Biochemist: The target is the REDY-like protein HapK from Alphaproteobacteria: MRIIALFNLKPDVAIADYESWAAKSDMPGVRSLVSVKDFNVYRTTGLLFADGAPPYQYVEILDITHMDEFQKDCASDLVSQLGAELANFADNAVFMTTELMMEG

The starting nanobody is: EVQLAESGGGLVEPGGSLRLSCAASGRTSGIWTLGWGRQAPGKQRELVATITRRGAATYVDSVKGRFTISRDNAKNTVYLQMNSLKPEDTAVYYCNAASMSEEGTLQQSWGQGTQVTVSS

A model of the two together, with the target as the first chain:
Amino acid sequence: MRIIALFNLKPDVAIADYESWAAKSDMPGVRSLVSVKDFNVYRTTGLLFADGAPPYQYVEILDITHMDEFQKDCASDLVSQLGAELANFADNAVFMTTELMMEG
Amino acid sequence: EVQLAESGGGLVEPGGSLRLSCAASGRTSGIWTLGWGRQAPGKQRELVATITRRGAATYVDSVKGRFTISRDNAKNTVYLQMNSLKPEDTAVYYCNAASMSEEGTLQQSWGQGTQVTVSS
């Protein structure tokens, strides 16, 4: 199952501060969870074939085993602290659950 | 929504103590952490202490050993015991919650604030 998060940083947060935290804490922490198969964070660099700013600075792609296992991991102290820290960096990060619409 | 109601602020002399309380209500099942932030005049608000549902606490260095955060999960209440207060602790203290909203967003919620003044 794939979870996708979209967010911008809060106005007073430096990109370097968020990315240092993500590399040191968020990515290792989330990747250590039993329910997490893979976790990647992407910084957007622009719009495809356009000059405007993308609507979100960051995209997270989180591949999990099962929702019930992931819910157990989310009750842990580790995930609670990482979530609180992300909430301090990010401006209303939205988390969406997805399923594969059609196998290719 | 999460609603937060603080109490316990006041005026104390340096070296004194205060205990802040905050009751959380509303969608409390989505709360990951409760905590306290503070904002001194002319400064940005900073988180000073957080506590998870299971009781794991985190503090900023400037308050370690002097402040103790605790929570009563049955009452959805978080406390901040502030000992050995210094003039630099003078600020408006805000209760904080990090939670997942009904719209699927990761949010911080803040209370109205309570003034703590440390002055001789």
């Amino acid at each position: 199952m794939r979870i996708i998060a979209l967010f911008n940083l809060k106005p007073d947060v430096a990109i370097a501060d968020y990315e240092s935290w993500a590399a040191k804490s968020d990515m290792p922490g989330v990747r250590s969870l039993v329910s997490v198969k893979d976790f990647n964070v992407y910084r957007t660099t622009g719009l495809l074939f356009a000059d405007g700013a993308p609507p979100y600075q960051y995209v997270e792609i989180l591949d999990i085993t099962h929702m019930d296992e992931f819910q157990k991991d989310c009750a842990s102290d580790l995930v609670s602290q990482l979530g609180a820290e992300l909430a301090n960096f990010a401006d209303n990060a939205v988390f969406m659950t997805t399923e594969l619409m059609m196998e290719g | 929504e999460v609603q937060l109601a603080e109490s316990g602020g006041g005026l104390v002399e340096p070296g004194g103590s205060l205990r802040l309380s905050c009751a959380a209500s509303g969608r409390t099942s989505g709360i990951w952490t409760l905590g306290w932030g503070r904002q001194a005049p002319g400064k940005q608000r900073e988180l000073v202490a957080t506590i998870t549902r299971r009781g794991a606490a985190t503090y900023v260095d400037s308050v370690k050993g002097r402040f103790t955060i605790s929570r009563d999960n049955a009452k959805n209440t978080v406390y901040l015991q502030m000992n050995s207060l210094k003039p630099e602790d003078t600020a408006v203290y805000y209760c904080n919650a990090a939670s997942m909203s009904e719209e699927g967003t990761l949010q911080q919620s803040w209370g109205q604030g309570t003034q703590v003044t440390v002055s001789s």

Where do they meet?

Structural biologist: Binder CDR1 and CDR2 lie against the target's helical stretch around D77, S80 and Q81. CDR3 covers target G83 to N88 and reaches K10 and the strand holding V94 and F95. Numbering is sequential along each chain. All structures and binding outcomes here are computed, not measured.

Biochemist: Taking the starting design as the reference, would R53->M in CDR2 improve it?

Structural biologist: Probably not; predicted binding looks unchanged. The arginine only grazes target A75 and methionine finds no lasting partner, so little seems at stake. R53 stays.

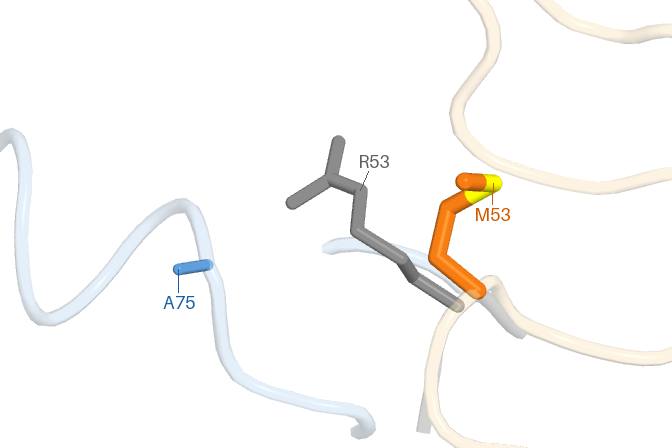
Binder R53->M near target A75, with the old side chain gray, the new one orange and target residues blue. These views use one predicted model apiece and draw its polar contacts as dashes; the text goes by what most predictions agree on, which may be fewer bonds.

Biochemist: Following A56->D in CDR2, how does binding compare?

Structural biologist: It is predicted to be far worse, with no reliable docking. The alanine rests against target D77, where another carboxylate would probably bring crowding and repulsion. A56 stays.

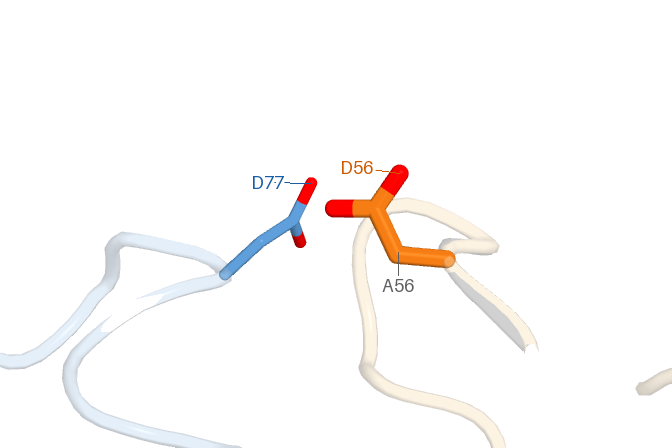
A56->D beside target D77, overlaid on the earlier design's pose.

Biochemist: Should I expect Q108->W in CDR3 to change binding?

Structural biologist: Yes, much for the worse in the prediction. Glutamine hydrogen-bonds to target K10 and N88 and lies against A87 and N88. Tryptophan yields no convincing complex, perhaps because its bulky ring cannot reproduce those polar contacts. It is dropped.

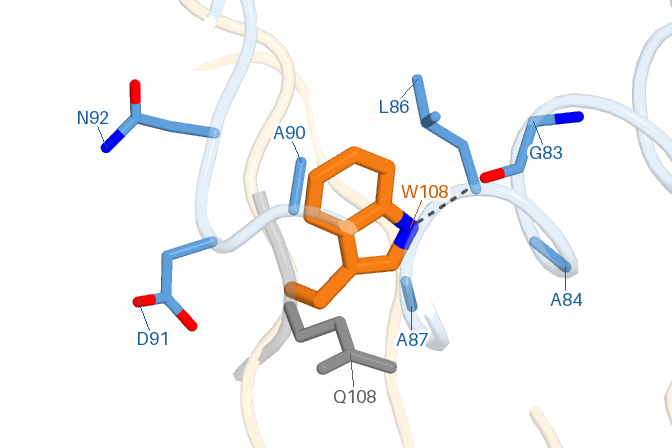
Q108->W with target A84, A87, N92 and nearby residues.

Biochemist: I need something at least as good as the reference. Does T105->I/Q107->D in CDR3 qualify?

Structural biologist: Yes, it is predicted to roughly match it. Isoleucine sits on target N92 and V94 as threonine does, and residue 107 only brushes target A87 and N92 either way. The substitutions could be neutral or offset each other; neither is kept.

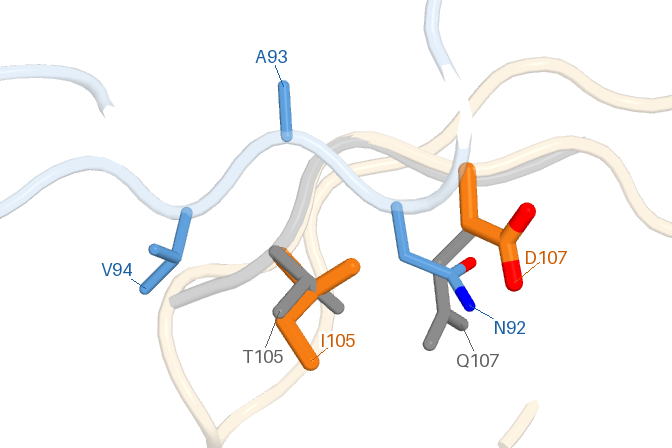
T105->I/Q107->D with target N92, A93 and V94.

Biochemist: Would T105->V alone make the binder better?

Structural biologist: Probably, yes; it is predicted to bind better and becomes the reference. The partners remain target N92 and V94. Valine keeps threonine's shape but trades hydroxyl for methyl, which may suit nonpolar V94. Isoleucine is nonpolar too, but is larger and comes paired with another substitution.

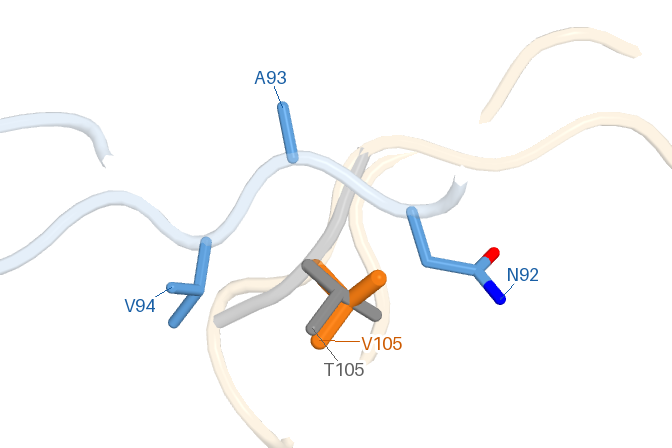
T105->V with target N92, A93 and V94.

Biochemist: How does G104->H in CDR3 compare with that reference?

Structural biologist: Its modelled binding is far worse. The glycine's backbone hydrogen-bonds to that of target F95, whereas the histidine design has no dependable placement. That close approach may need glycine's small size or flexibility, so G104 remains.

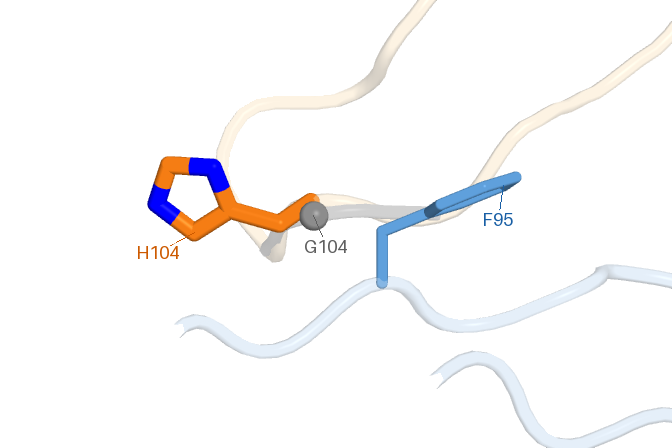
G104->H beside target F95.

Biochemist: Should T58->K/Q108->E leave binding intact, or change it?

Structural biologist: Change it for the better, the prediction says. In CDR2, threonine hardly reaches target Q81; lysine lies against it and forms a salt bridge with target E85. Glutamate turns the hydrogen bond to target K10 into a salt bridge, keeping the A87 and N88 contacts. Elsewhere, binder A56 gains a backbone hydrogen bond to target Q81, and binder W32 loses contact with target S80. Complementary charges plausibly help, though neither substitution can take sole credit. Both enter the reference.

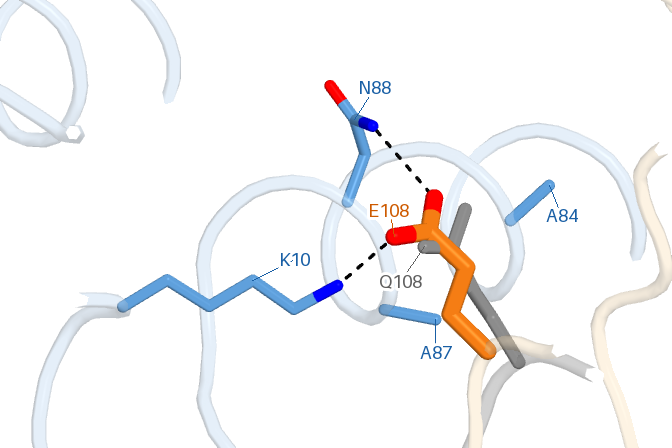
Q108->E with target K10, A84, A87 and N88.

Biochemist: Does L106->G in CDR3 at least equal the reference?

Structural biologist: No, it is predicted to fall far short, with no settled binding position. Leucine nestles among target G83, L86, A87 and F95, its backbone hydrogen-bonded to that of target A93. Glycine presumably leaves that hydrophobic patch uncovered and loosens the loop. L106 stays.

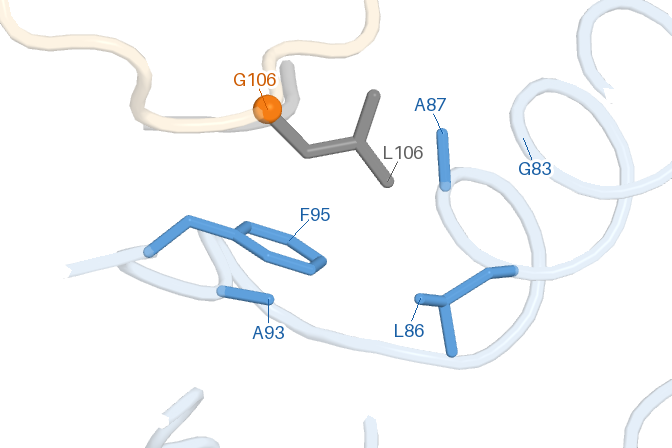
L106->G overlaid on the earlier design's pose, with target G83, L86, A87, A93 and F95.

Biochemist: Would E108->T be an improvement?

Structural biologist: Probably not; predicted binding is worse. Threonine still touches target A87, but the salt bridge to K10 becomes a hydrogen bond and the N88 contacts vanish. Glutamate's reach and charge both seem useful, and it is retained.

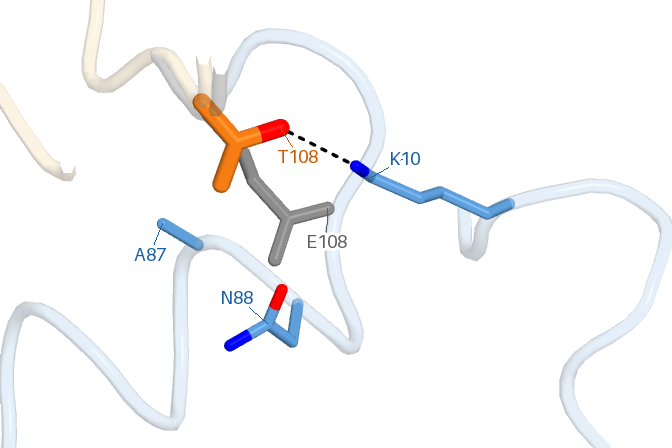
E108->T with target K10, A87 and N88.

Biochemist: Following A57->G in CDR2, where does the binder stand?

Structural biologist: It is expected to bind comparably. Either residue only skims target Q81, so the methyl group apparently adds little. The reference keeps A57.

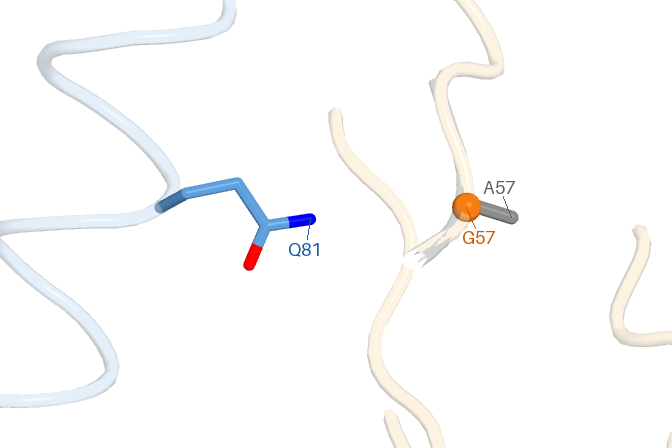
A57->G near target Q81.

Biochemist: Should I expect W32->L in CDR1 to alter binding?

Structural biologist: Yes, predicted binding improves, making this the reference. Tryptophan rests on target G83, while leucine contacts both G83 and S80. The smaller side chain may fit more easily against the helix.

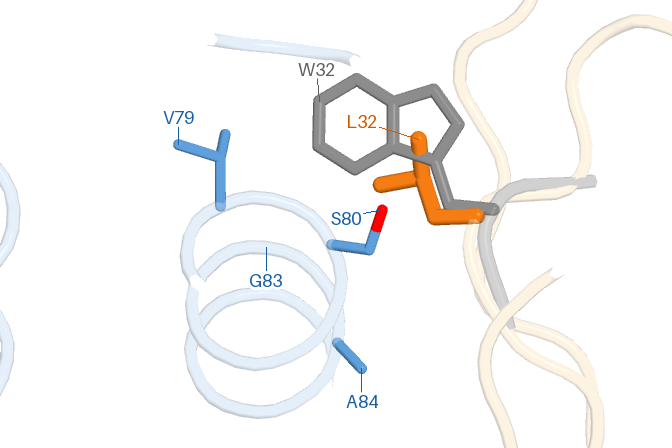
W32->L with target V79, S80, G83 and A84.

Biochemist: Does T52->S/A98->G hold up against the reference?

Structural biologist: No, its predicted binding is far poorer, and no trustworthy complex emerges. In CDR2, T52 hydrogen-bonds to target D77 and fits against D77, S80 and Q81; in CDR3, A98 touches target A84. Each substitution removes a methyl group, probably loosening the fit, but their effects cannot be separated. Both are dropped.

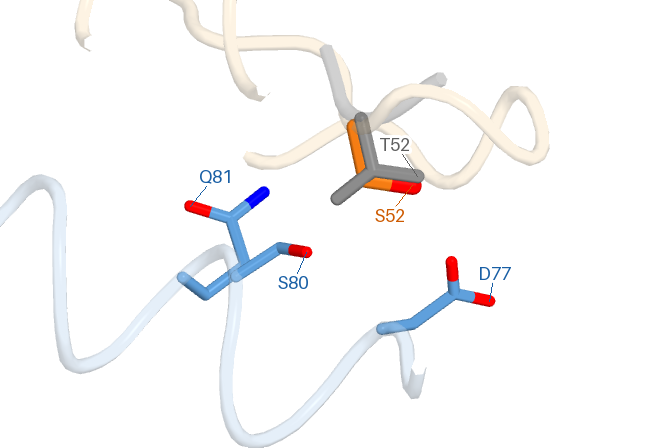
T52->S overlaid on the earlier design's pose, with target D77, S80 and Q81.

Biochemist: Would T50->I in CDR2 make the binder better?

Structural biologist: Probably, yes; modelled binding improves, and it becomes the reference. Threonine's hydrogen bond to target Q81 gives way to isoleucine packing against the same residue. Nonpolar contact may be worth more here than a bond that competes with water. Binder L32 also loses its contact with target S80, so that contact seems dispensable.

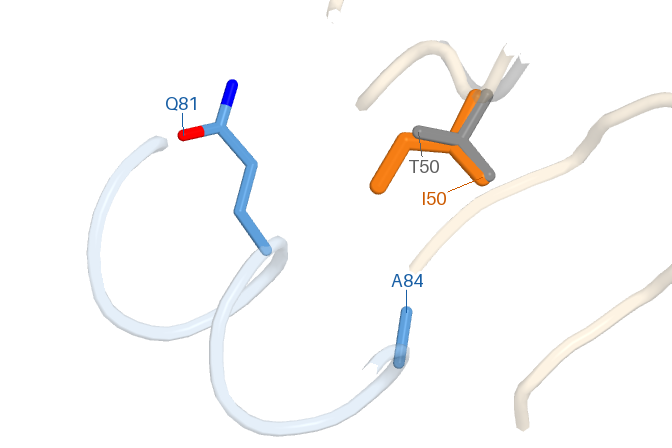
T50->I with target Q81 and A84.

Biochemist: How does the binder compare after L106->F?

Structural biologist: Far worse in the prediction, which cannot place it with any certainty. Phenylalanine is hydrophobic, but its rigid ring may not fit leucine's space among target G83, L86, A87 and F95. Together with the glycine result, this suggests that size and shape matter. Leucine stays.

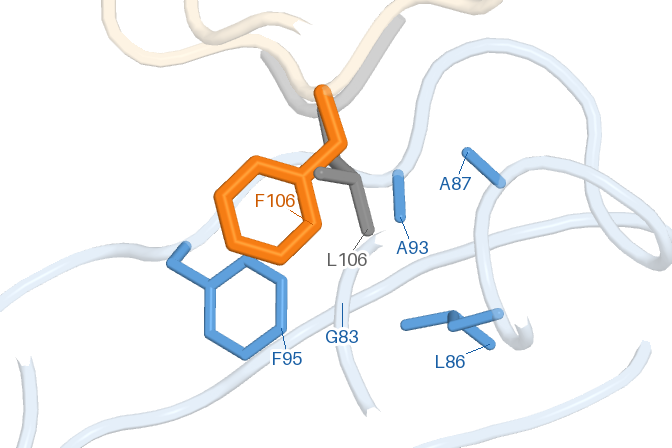
L106->F with target G83, L86, A87, A93 and F95.

Biochemist: Should L106->Q/E108->D leave binding intact?

Structural biologist: No, it is predicted to worsen greatly, leaving no credible docking. Glutamine brings a polar amide to leucine's hydrophobic patch, while aspartate keeps the charge but may be too short for target K10 and N88. Either could be responsible, and neither is kept.

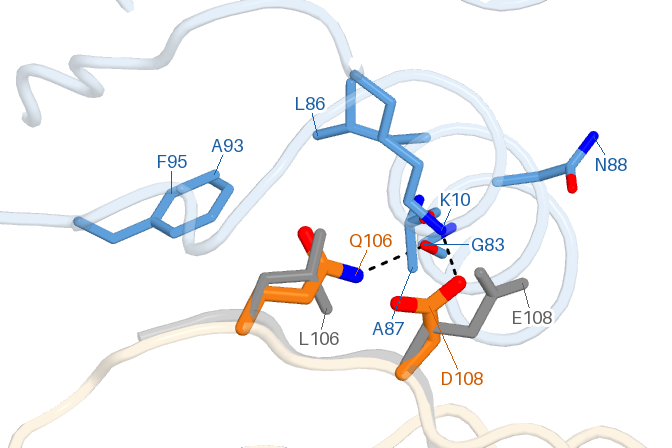
L106->Q/E108->D with target K10, L86, N88, F95 and nearby residues.

Biochemist: Is K58->Q/M100->L at least as good as the reference?

Structural biologist: No, it is predicted to fall short. Glutamine gives up the salt bridge to target E85 and only grazes Q81 and E85. In CDR3, methionine lies on target F95, whereas leucine makes no stable contact. Either loss might explain the decline, so K58 and M100 remain.

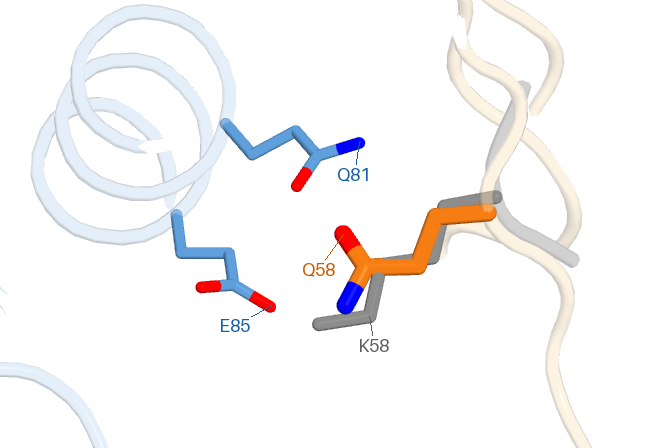
K58->Q with target Q81 and E85.

Biochemist: Which design is best overall?

Structural biologist: The one carrying W32->L/T50->I/T58->K/T105->V/Q108->E, predicted to bind far better than the start, with a confidently modelled interface. Its sequence is: EVQLAESGGGLVEPGGSLRLSCAASGRTSGILTLGWGRQAPGKQRELVAIITRRGAAKYVDSVKGRFTISRDNAKNTVYLQMNSLKPEDTAVYYCNAASMSEEGVLQESWGQGTQVTVSS

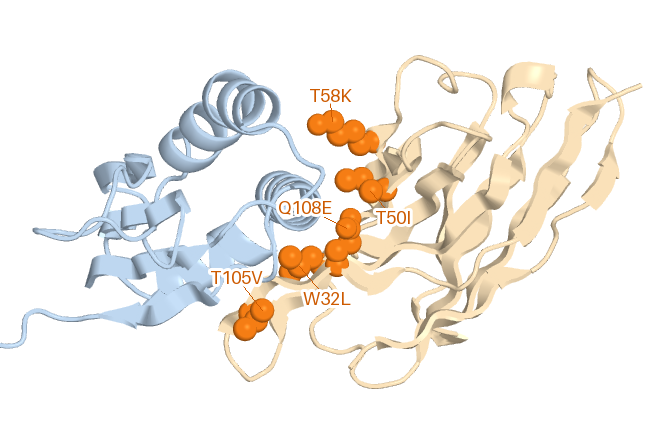
The final complex, with the target pale blue, the binder pale orange and side chains that differ from the start as orange spheres.

Biochemist: What does this target want from a binder?

Structural biologist: The predictions favor a closely fitted CDR3: glycine at 104 for backbone pairing with target F95, valine at 105 against target V94, and leucine at 106 on the hydrophobic patch. They favor long, complementary charges, with binder E108 facing target K10 and binder K58 facing target E85, although K58 is never varied alone. Along the helix, aliphatic side chains do well at binder 32 and 50, and alanine suits 56. Binder T52, A98 and M100 are worth keeping, though the evidence comes only from paired substitutions; 53 and 57 look tolerant.

The predictions disfavor an acid at 56 beside target D77, bulky rings at 104, 106 or 108, removing the side chain at 106, and shortening the one at 108.